# Substitutions in a nanobody designed against a DUF3764 protein

The target was a DUF3764 domain-containing protein from Chloroflexota.

Target sequence: MSTIMVINNTVEDYDRWRAIFDSQKDARLEYGIVQKALYQNKAEPNKVIGIFEVEDMARVQAYMKHIEEAGIMDDAGLIDNQATPVNDVS

Starting nanobody, numbered sequentially along the chain: QVQLVESGGGPVEAGGSLRLSCAASGRTFFIFAMAWFRQAPGKEREFLSVLSWFTGSTSIADSVKGRFTMSRDPAKITVYLQMNGLKPEDTAVYYCAARLTYIRGDGTSPSLYADWGQGTQVTVSS

The predicted pose of the binder on its target:
Amino acid sequence: MSTIMVINNTVEDYDRWRAIFDSQKDARLEYGIVQKALYQNKAEPNKVIGIFEVEDMARVQAYMKHIEEAGIMDDAGLIDNQATPVNDVS
Amino acid sequence: QVQLVESGGGPVEAGGSLRLSCAASGRTFFIFAMAWFRQAPGKEREFLSVLSWFTGSTSIADSVKGRFTMSRDPAKITVYLQMNGLKPEDTAVYYCAARLTYIRGDGTSPSLYADWGQGTQVTVSS
């Protein structure tokens, strides 16, 4: 069963974050996390909204463990992150 | 929001031990970290320990290192604070706190935590 996740990130520098985010595409796919959309706030370029489809929440937790242990959030300059599971009501 | 309930406080003689528990319920699947703080009368809340939920790793304040340890039971979504060698100056209300979002830092500021328990009183007699 898949879930849609809305991710709100604040980052130190968009270009630095984006390079590392892009480098993690294959890793995300290995954990069943598929990017559906990515938006940058027009007024605040260092605020980013991502839409992801996730295979299951246990695999998301495993991915979070992986990126925490690897120091990827620090390397990407992530300041904060809020994740919200949502229903597709379309 | 998660609900946090501390237990295990009470009176104890100096040199004794207590184990505090903090059980989490509600929207627990997004817990990033859980922490223990304490507050003595007239003082600010003091950081004691933080546990990263996804890795299980812990950090403990220098002031209690060697006497206090933090651990978890992931099946019960519960963290523990084992307190040994208790002293009268350890008398305080002990608080459990949870953080449901990633926020960069070492996790020691109370302002990083959105959800708090009501606290459990620990009183160490001489």

All structures here were computed rather than measured, and every binding outcome is a prediction drawn from a modeled interface.

Round 1. Changing the binder's R to I at position 104, in CDR3, gave a large predicted loss. R104 had formed a salt bridge with target E12, packed against E12 and I79, and made a backbone hydrogen bond with I79. The variant could not be placed reliably on the target. Isoleucine is short and uncharged, so losing the salt bridge was a likely cause.

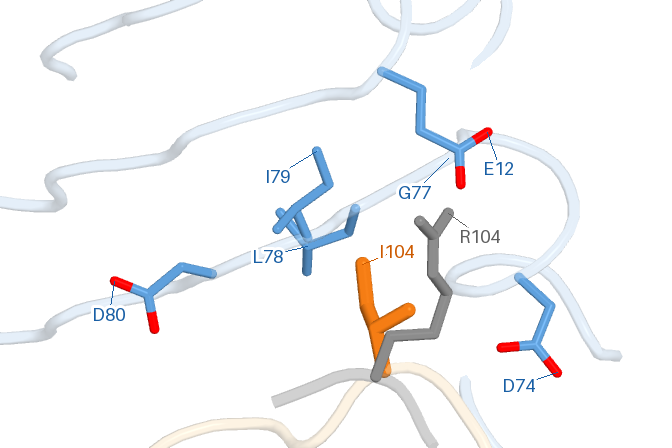
R to I at position 104 is shown with target E12 and I79, with the old side chain gray, the new one orange and target residues blue. Each close-up shows one of several predicted models, with close polar atoms joined by dashes; some don't hold up in repeat predictions, and the text doesn't count them.

Round 2. Three substitutions, S to R at position 52, L to S at position 100 and Y to F at position 102, came out behind in the prediction. In CDR2, S52 had hydrogen-bonded to target E68. In CDR3, L100 had no lasting contact, while Y102 lay against target M73, L78, I79 and D80, hydrogen-bonded to D74 and paired backbones with N81. Arginine is much bulkier than serine, and phenylalanine lacks tyrosine's hydroxyl, but the variant's placement was uncertain and no single change could be blamed.

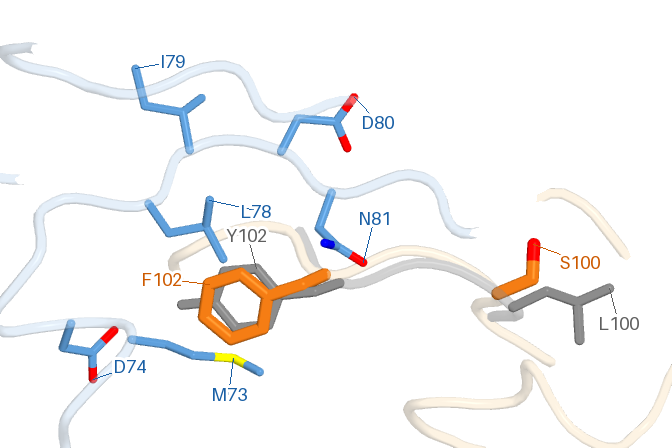
Y to F at position 102 and L to S at position 100 are shown with target M73, D74, L78 and N81.

Round 3. With Y to H at position 102 alone, predicted binding was weaker. Histidine still touched target M73 and hydrogen-bonded to D74, but lost the packing on L78, I79 and D80 and the backbone bond with N81. Binder R104 also lost its backbone bond with target I79. The smaller, more polar ring apparently could not hold CDR3 against this target strand.

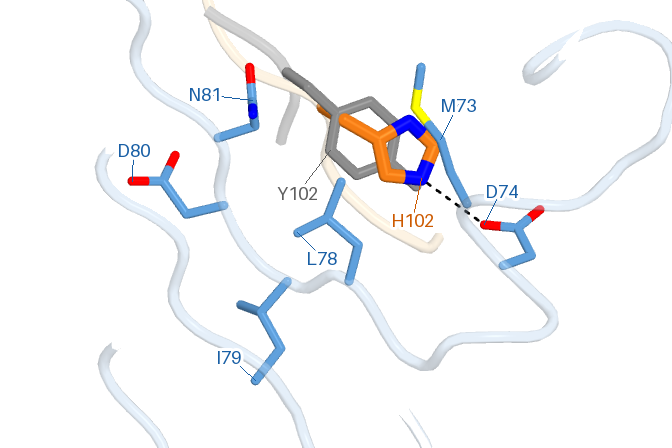
Y to H at position 102 is shown with target M73, D74, L78, I79 and N81.

Round 4. Substituting R to M at position 27, in CDR1, left the prediction essentially unchanged. Arginine had only grazed target P85, whereas methionine packed against it. A nonpolar chain suits a proline surface, but the added contact brought no clear benefit, and the starting design remained the current lead.

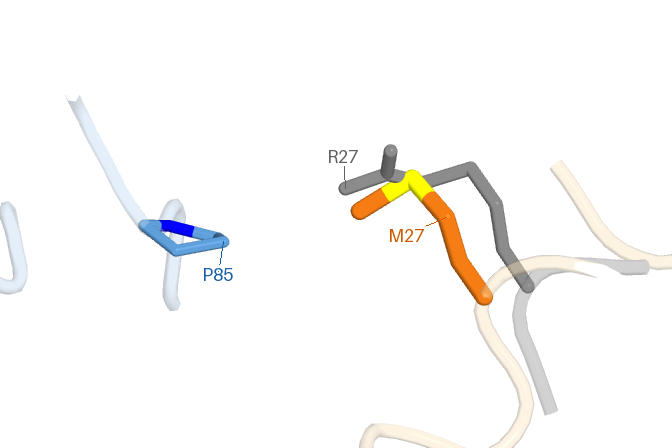
R to M at position 27 is shown with target P85.

Round 5. F to R at position 29, also in CDR1, made predicted binding much weaker. F29 had rested on target M57 and P85, with a backbone hydrogen bond to Q61. No dependable arrangement emerged for the variant. A flexible, charged chain was probably a poor replacement for a ring between those nonpolar residues.

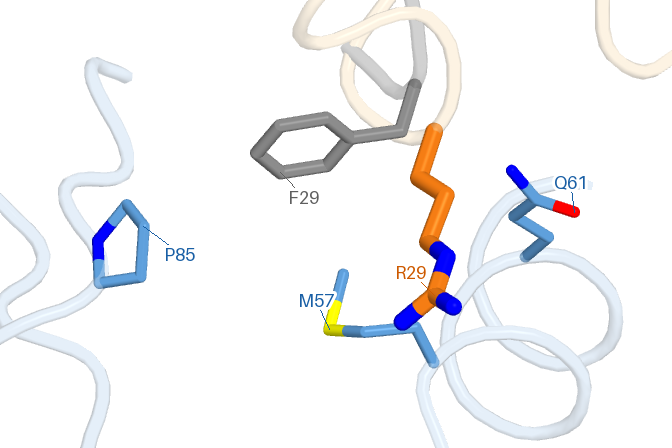
F to R at position 29 is shown with target M57, Q61 and P85.

Round 6. Combining F to I at position 54, T to H at position 101 and I to A at position 103 produced a predicted loss. In CDR2, F54 had lain across Q61, M64 and K65 on a target helix. In CDR3, T101 had packed against target Q82, and I103 had only brushed I79 and D80. The modeled complex became uncertain. Losing the broad ring at 54 may have mattered, but that change was not isolated.

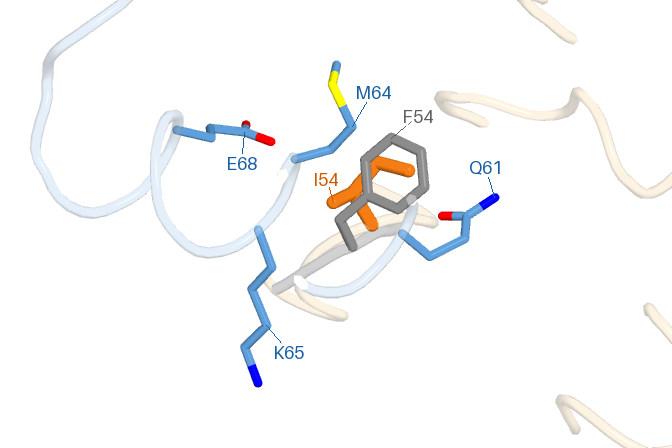
F to I at position 54 is shown with target Q61, M64, K65 and E68.

Round 7. F to I at position 30, T to Q at position 55 and I to M at position 103 together fell far behind in the prediction. CDR1's F30 had sat among target M5, M57 and P85, and CDR2's T55 against E68 and E69; I103 had contributed little contact. The variant had no well-defined placement. Isoleucine may have filled the methionine-rich patch less well than a flat ring, though the other changes could also have been responsible.

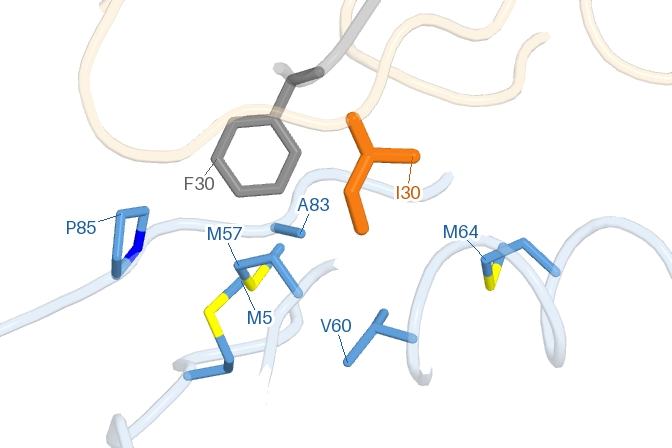
F to I at position 30 is shown with target M5, M57, V60 and P85.

Round 8. The substitutions S to T at position 52, F to P at position 54 and T to D at position 101 brought a large predicted loss. The original residues had met target E68, the helix around M64, and Q82, respectively, and the new contacts could not be established. Proline removes the aromatic surface and constrains the backbone, while aspartate adds negative charge near an already acidic surface. Either could have contributed.

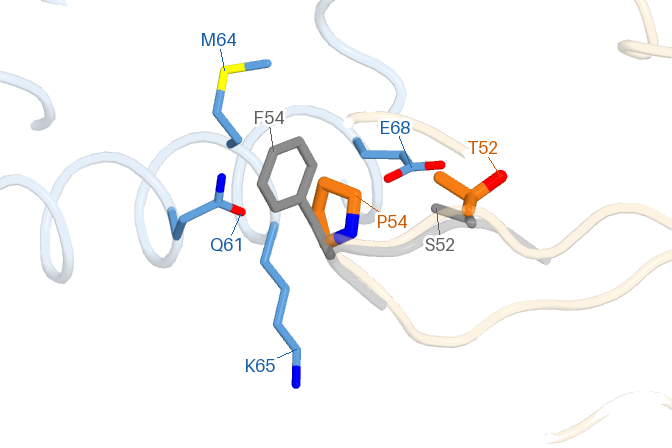
F to P at position 54 and S to T at position 52 are shown with target Q61, M64, K65 and E68.

Round 9. For Y to G at position 102, predicted binding dropped sharply. Glycine has no side chain to cover target M73 and L78 or reach D74, and the model found no convincing fit. Although glycine can form backbone bonds, the pairing with target N81 seemed to need a ring's support.

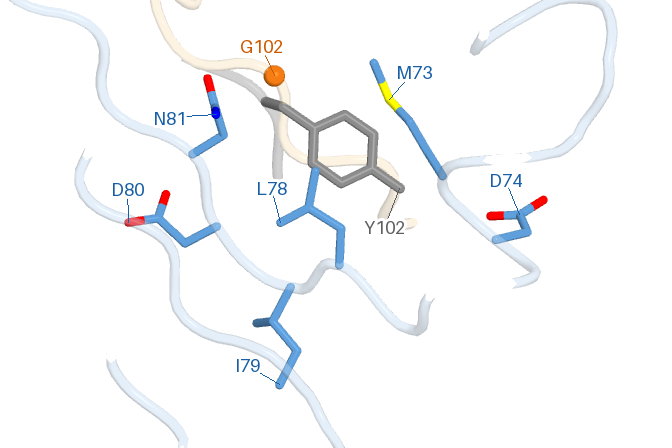
Y to G at position 102 is shown with target M73, D74, L78 and N81.

Round 10. F to Y at position 29 came out about level in the prediction. Tyrosine kept the packing on target M57 and the backbone bond to Q61, and leaned on Q61 in place of P85. Set beside round 5, this suggested that the site accepted either ring and gained little from a hydroxyl. The substitution was not kept at this point.

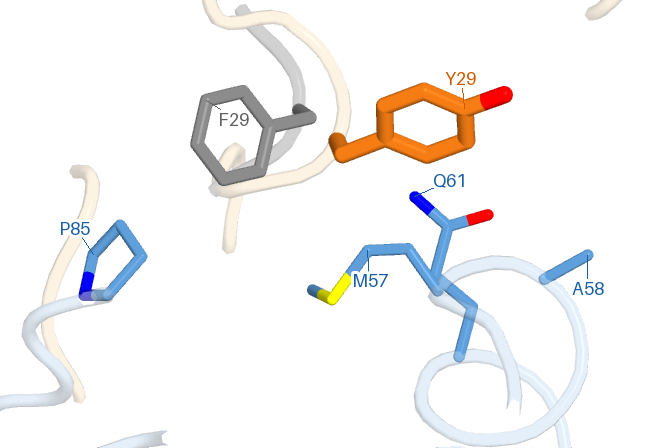
F to Y at position 29 is shown with target M57, Q61 and P85.

Round 11. T to G at position 55 was a predicted loss. Threonine had packed against target E68 and E69, whereas the glycine variant could not be positioned with confidence. Removing the side chain probably cost that contact and may have loosened CDR2.

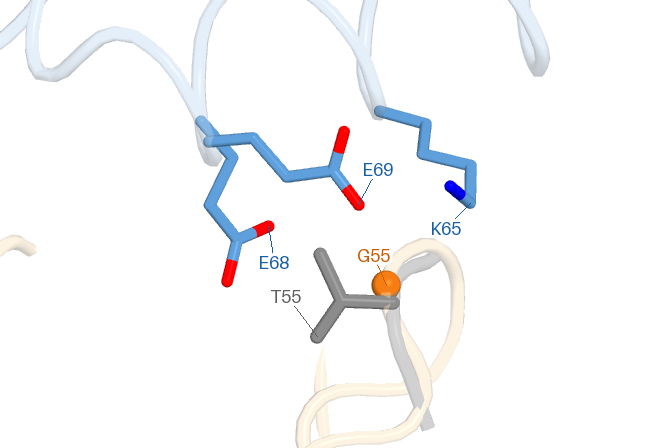
T to G at position 55 is shown with target K65, E68 and E69, with the variant laid onto the earlier design's pose.

Round 12. Y to R at position 102 finished far behind the current lead in the prediction. Nearby target D74 and D80 might have seemed good partners for a positive charge, yet no reliable complex formed in the model. Tyrosine had also covered M73, L78 and I79, and that nonpolar surface probably mattered more than charge pairing.

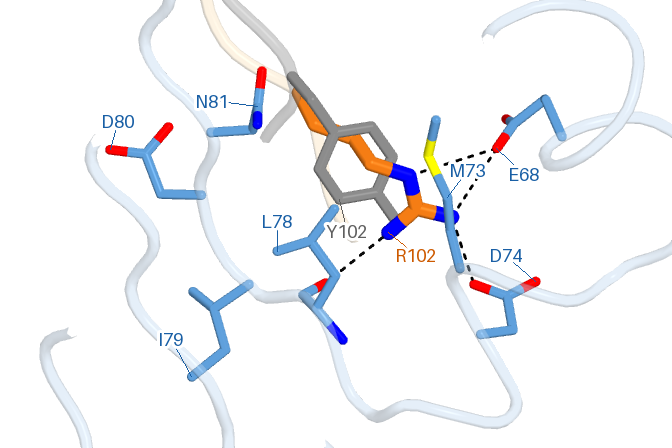
Y to R at position 102 is shown with target M73, D74, L78 and D80.

Round 13. F to Y at position 29, F to Y at position 32 and Y to W at position 102 together gave a predicted gain and became the current lead. Y29 retained only its contact with target P85. In CDR1, Y32 packed on target M64 as phenylalanine had, and added a hydrogen bond to N81. W102 gave up the bond to target D74 but kept the packing on M73, L78, I79 and D80 and the backbone pairing with N81. Because Y29 alone had been neutral, the new hydrogen bond and the larger ring were plausible contributors, though neither was tested separately.

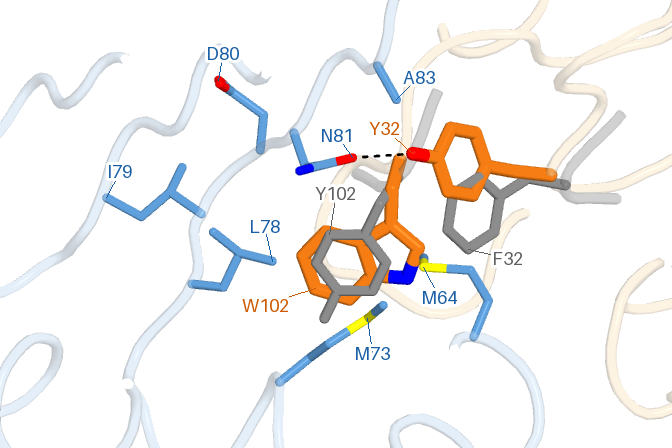
Y to W at position 102 and F to Y at position 32 are shown with target M64, M73, L78 and N81.

Round 14. W to R at position 102 weakened predicted binding greatly. Tryptophan's packing around target M73 and L78 gave way to an unresolved interface. As in round 12, a long charged chain apparently could not stand in for a broad ring.

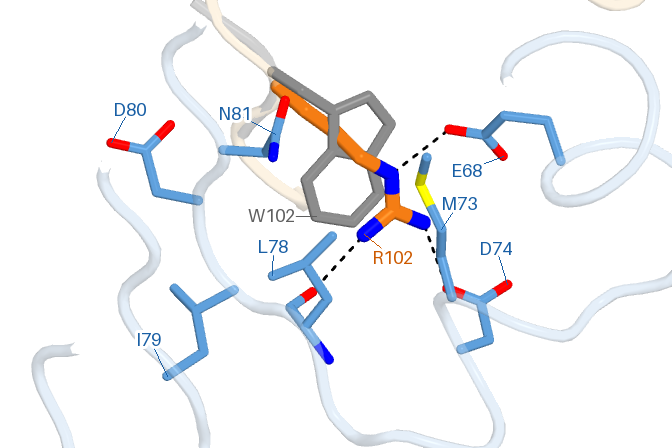
W to R at position 102 is shown with target M73, D74, L78 and D80.

Round 15. L to T at position 100 came out ahead in the prediction and was carried forward. Leucine had made no persistent target contact, and threonine only grazed target Q82. So faint a contact hardly explained the gain; the smaller, branched residue may have helped shape CDR3.

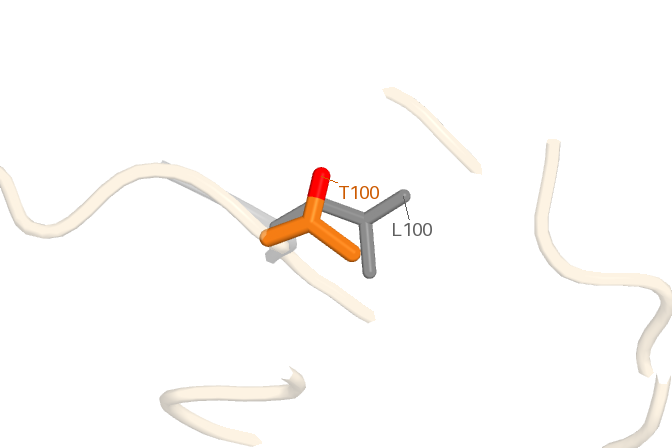
L to T at position 100 is shown with no target residue close enough to draw.

Round 16. With F to H at position 30, T to G at position 101 and I to V at position 103, the predicted loss was large. In the current lead, F30 had packed among target M5, M57, V60 and A83, while T101 and I103 only skimmed the strand from I79 to Q82. The variant's placement was unreliable. A polar ring in a nonpolar patch was one suspect, and a more flexible CDR3 was another.

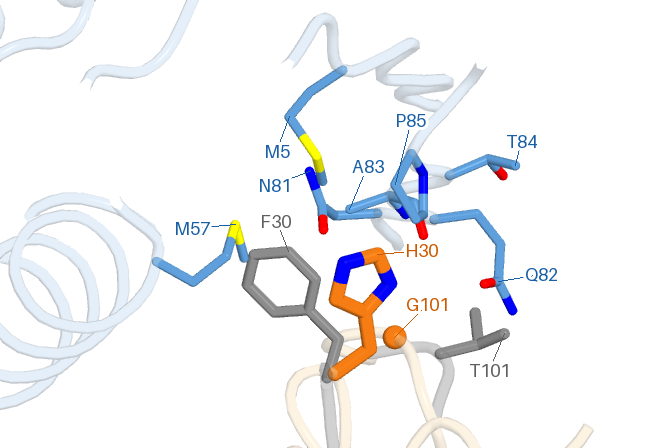
F to H at position 30 and T to G at position 101 are shown with target M5, M57, Q82 and A83.

Round 17. L to D at position 112, in CDR3, left predicted binding weaker. Neither residue made sustained contact with the target, and binder T101 even regained its packing on target Q82. The contacts therefore did not account for the loss.

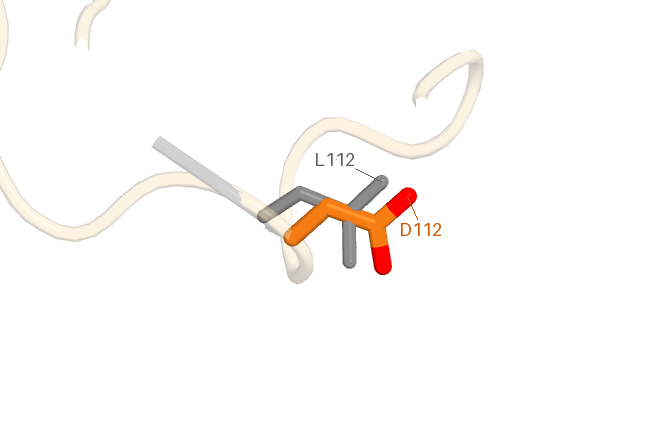
L to D at position 112 is shown with no target residue close enough to draw.

Round 18. After M to F at position 34, in CDR1, predicted binding was stronger, and this design became the current lead. Neither side chain held a target contact, so the interface offered no direct explanation. This position usually faces the nanobody's core, where a ring might have steadied the loop.

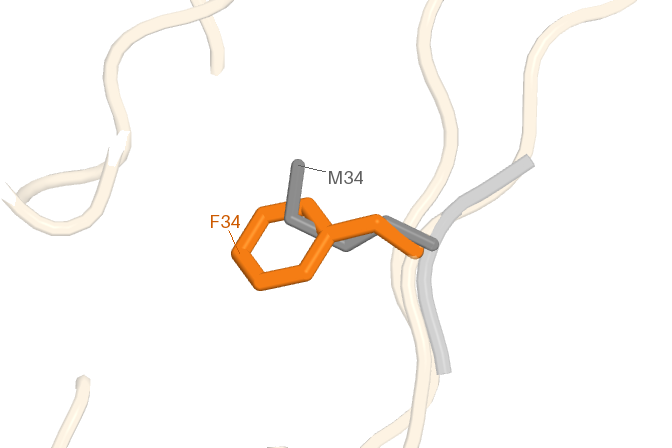
M to F at position 34 is shown with no target residue close enough to draw.

Round 19. F to N at position 54, T to S at position 100 and W to K at position 102 came out far behind in the prediction. F54 had covered target Q61, M64 and K65, W102 had covered the patch around M73 and L78, and T100 had lightly touched Q82. The variant had no trustworthy placement. Trading both rings for polar chains probably removed too much packing, though the separate effects were unknown.

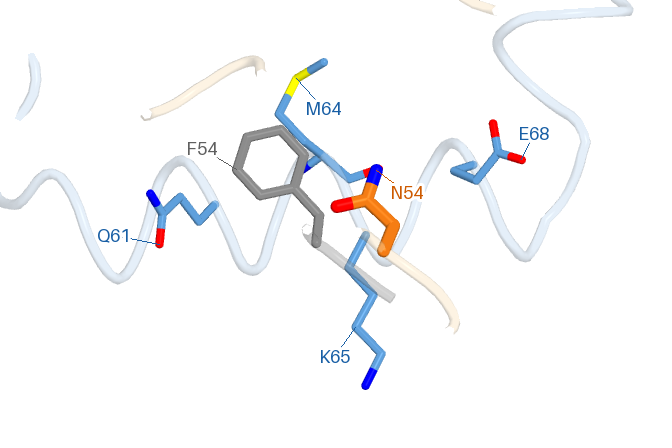
F to N at position 54 is shown with target Q61, M64, K65 and E68.

The best design was the one from round 18, which came out far ahead of the start in the prediction and had a confidently modeled interface. It carried Y29, Y32, F34, T100 and W102.

Final sequence: QVQLVESGGGPVEAGGSLRLSCAASGRTYFIYAFAWFRQAPGKEREFLSVLSWFTGSTSIADSVKGRFTMSRDPAKITVYLQMNGLKPEDTAVYYCAARTTWIRGDGTSPSLYADWGQGTQVTVSS

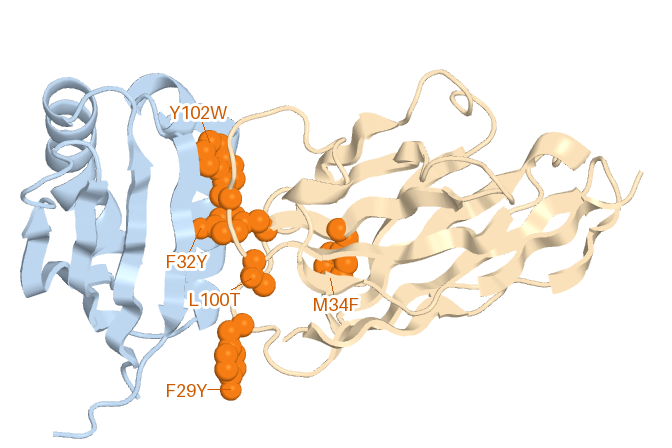
The whole final complex is shown with the target pale blue, the binder pale orange and the side chains that differ from the start as orange spheres.

For this target, the predictions favored aromatic binder residues over its nonpolar patches, supported by backbone pairing along its strand. In CDR3, they favored W or Y at 102, covering target M73, L78, I79 and D80 and pairing with N81, and R at 104, bridging to E12 and pairing with I79. In CDR1, they favored F or Y at 29 near target Q61 and P85, F30 among M5, M57, V60, M64 and A83, and Y32 against M64 with a hydrogen bond to N81. In CDR2, F54 covered target Q61, M64 and K65, while the small polar S52 and T55 met E68. The preferences at 30, 32, 52 and 54 were less certain, resting only on combined substitutions. T100 and F34 brought predicted gains with little or no target contact.

The predictions argued against G, H or R at 102, R at 29, I at 104, G at 55 and D at 112. Above all, they favored keeping the contacting rings over exchanging them for positive charges, even beside acidic target residues.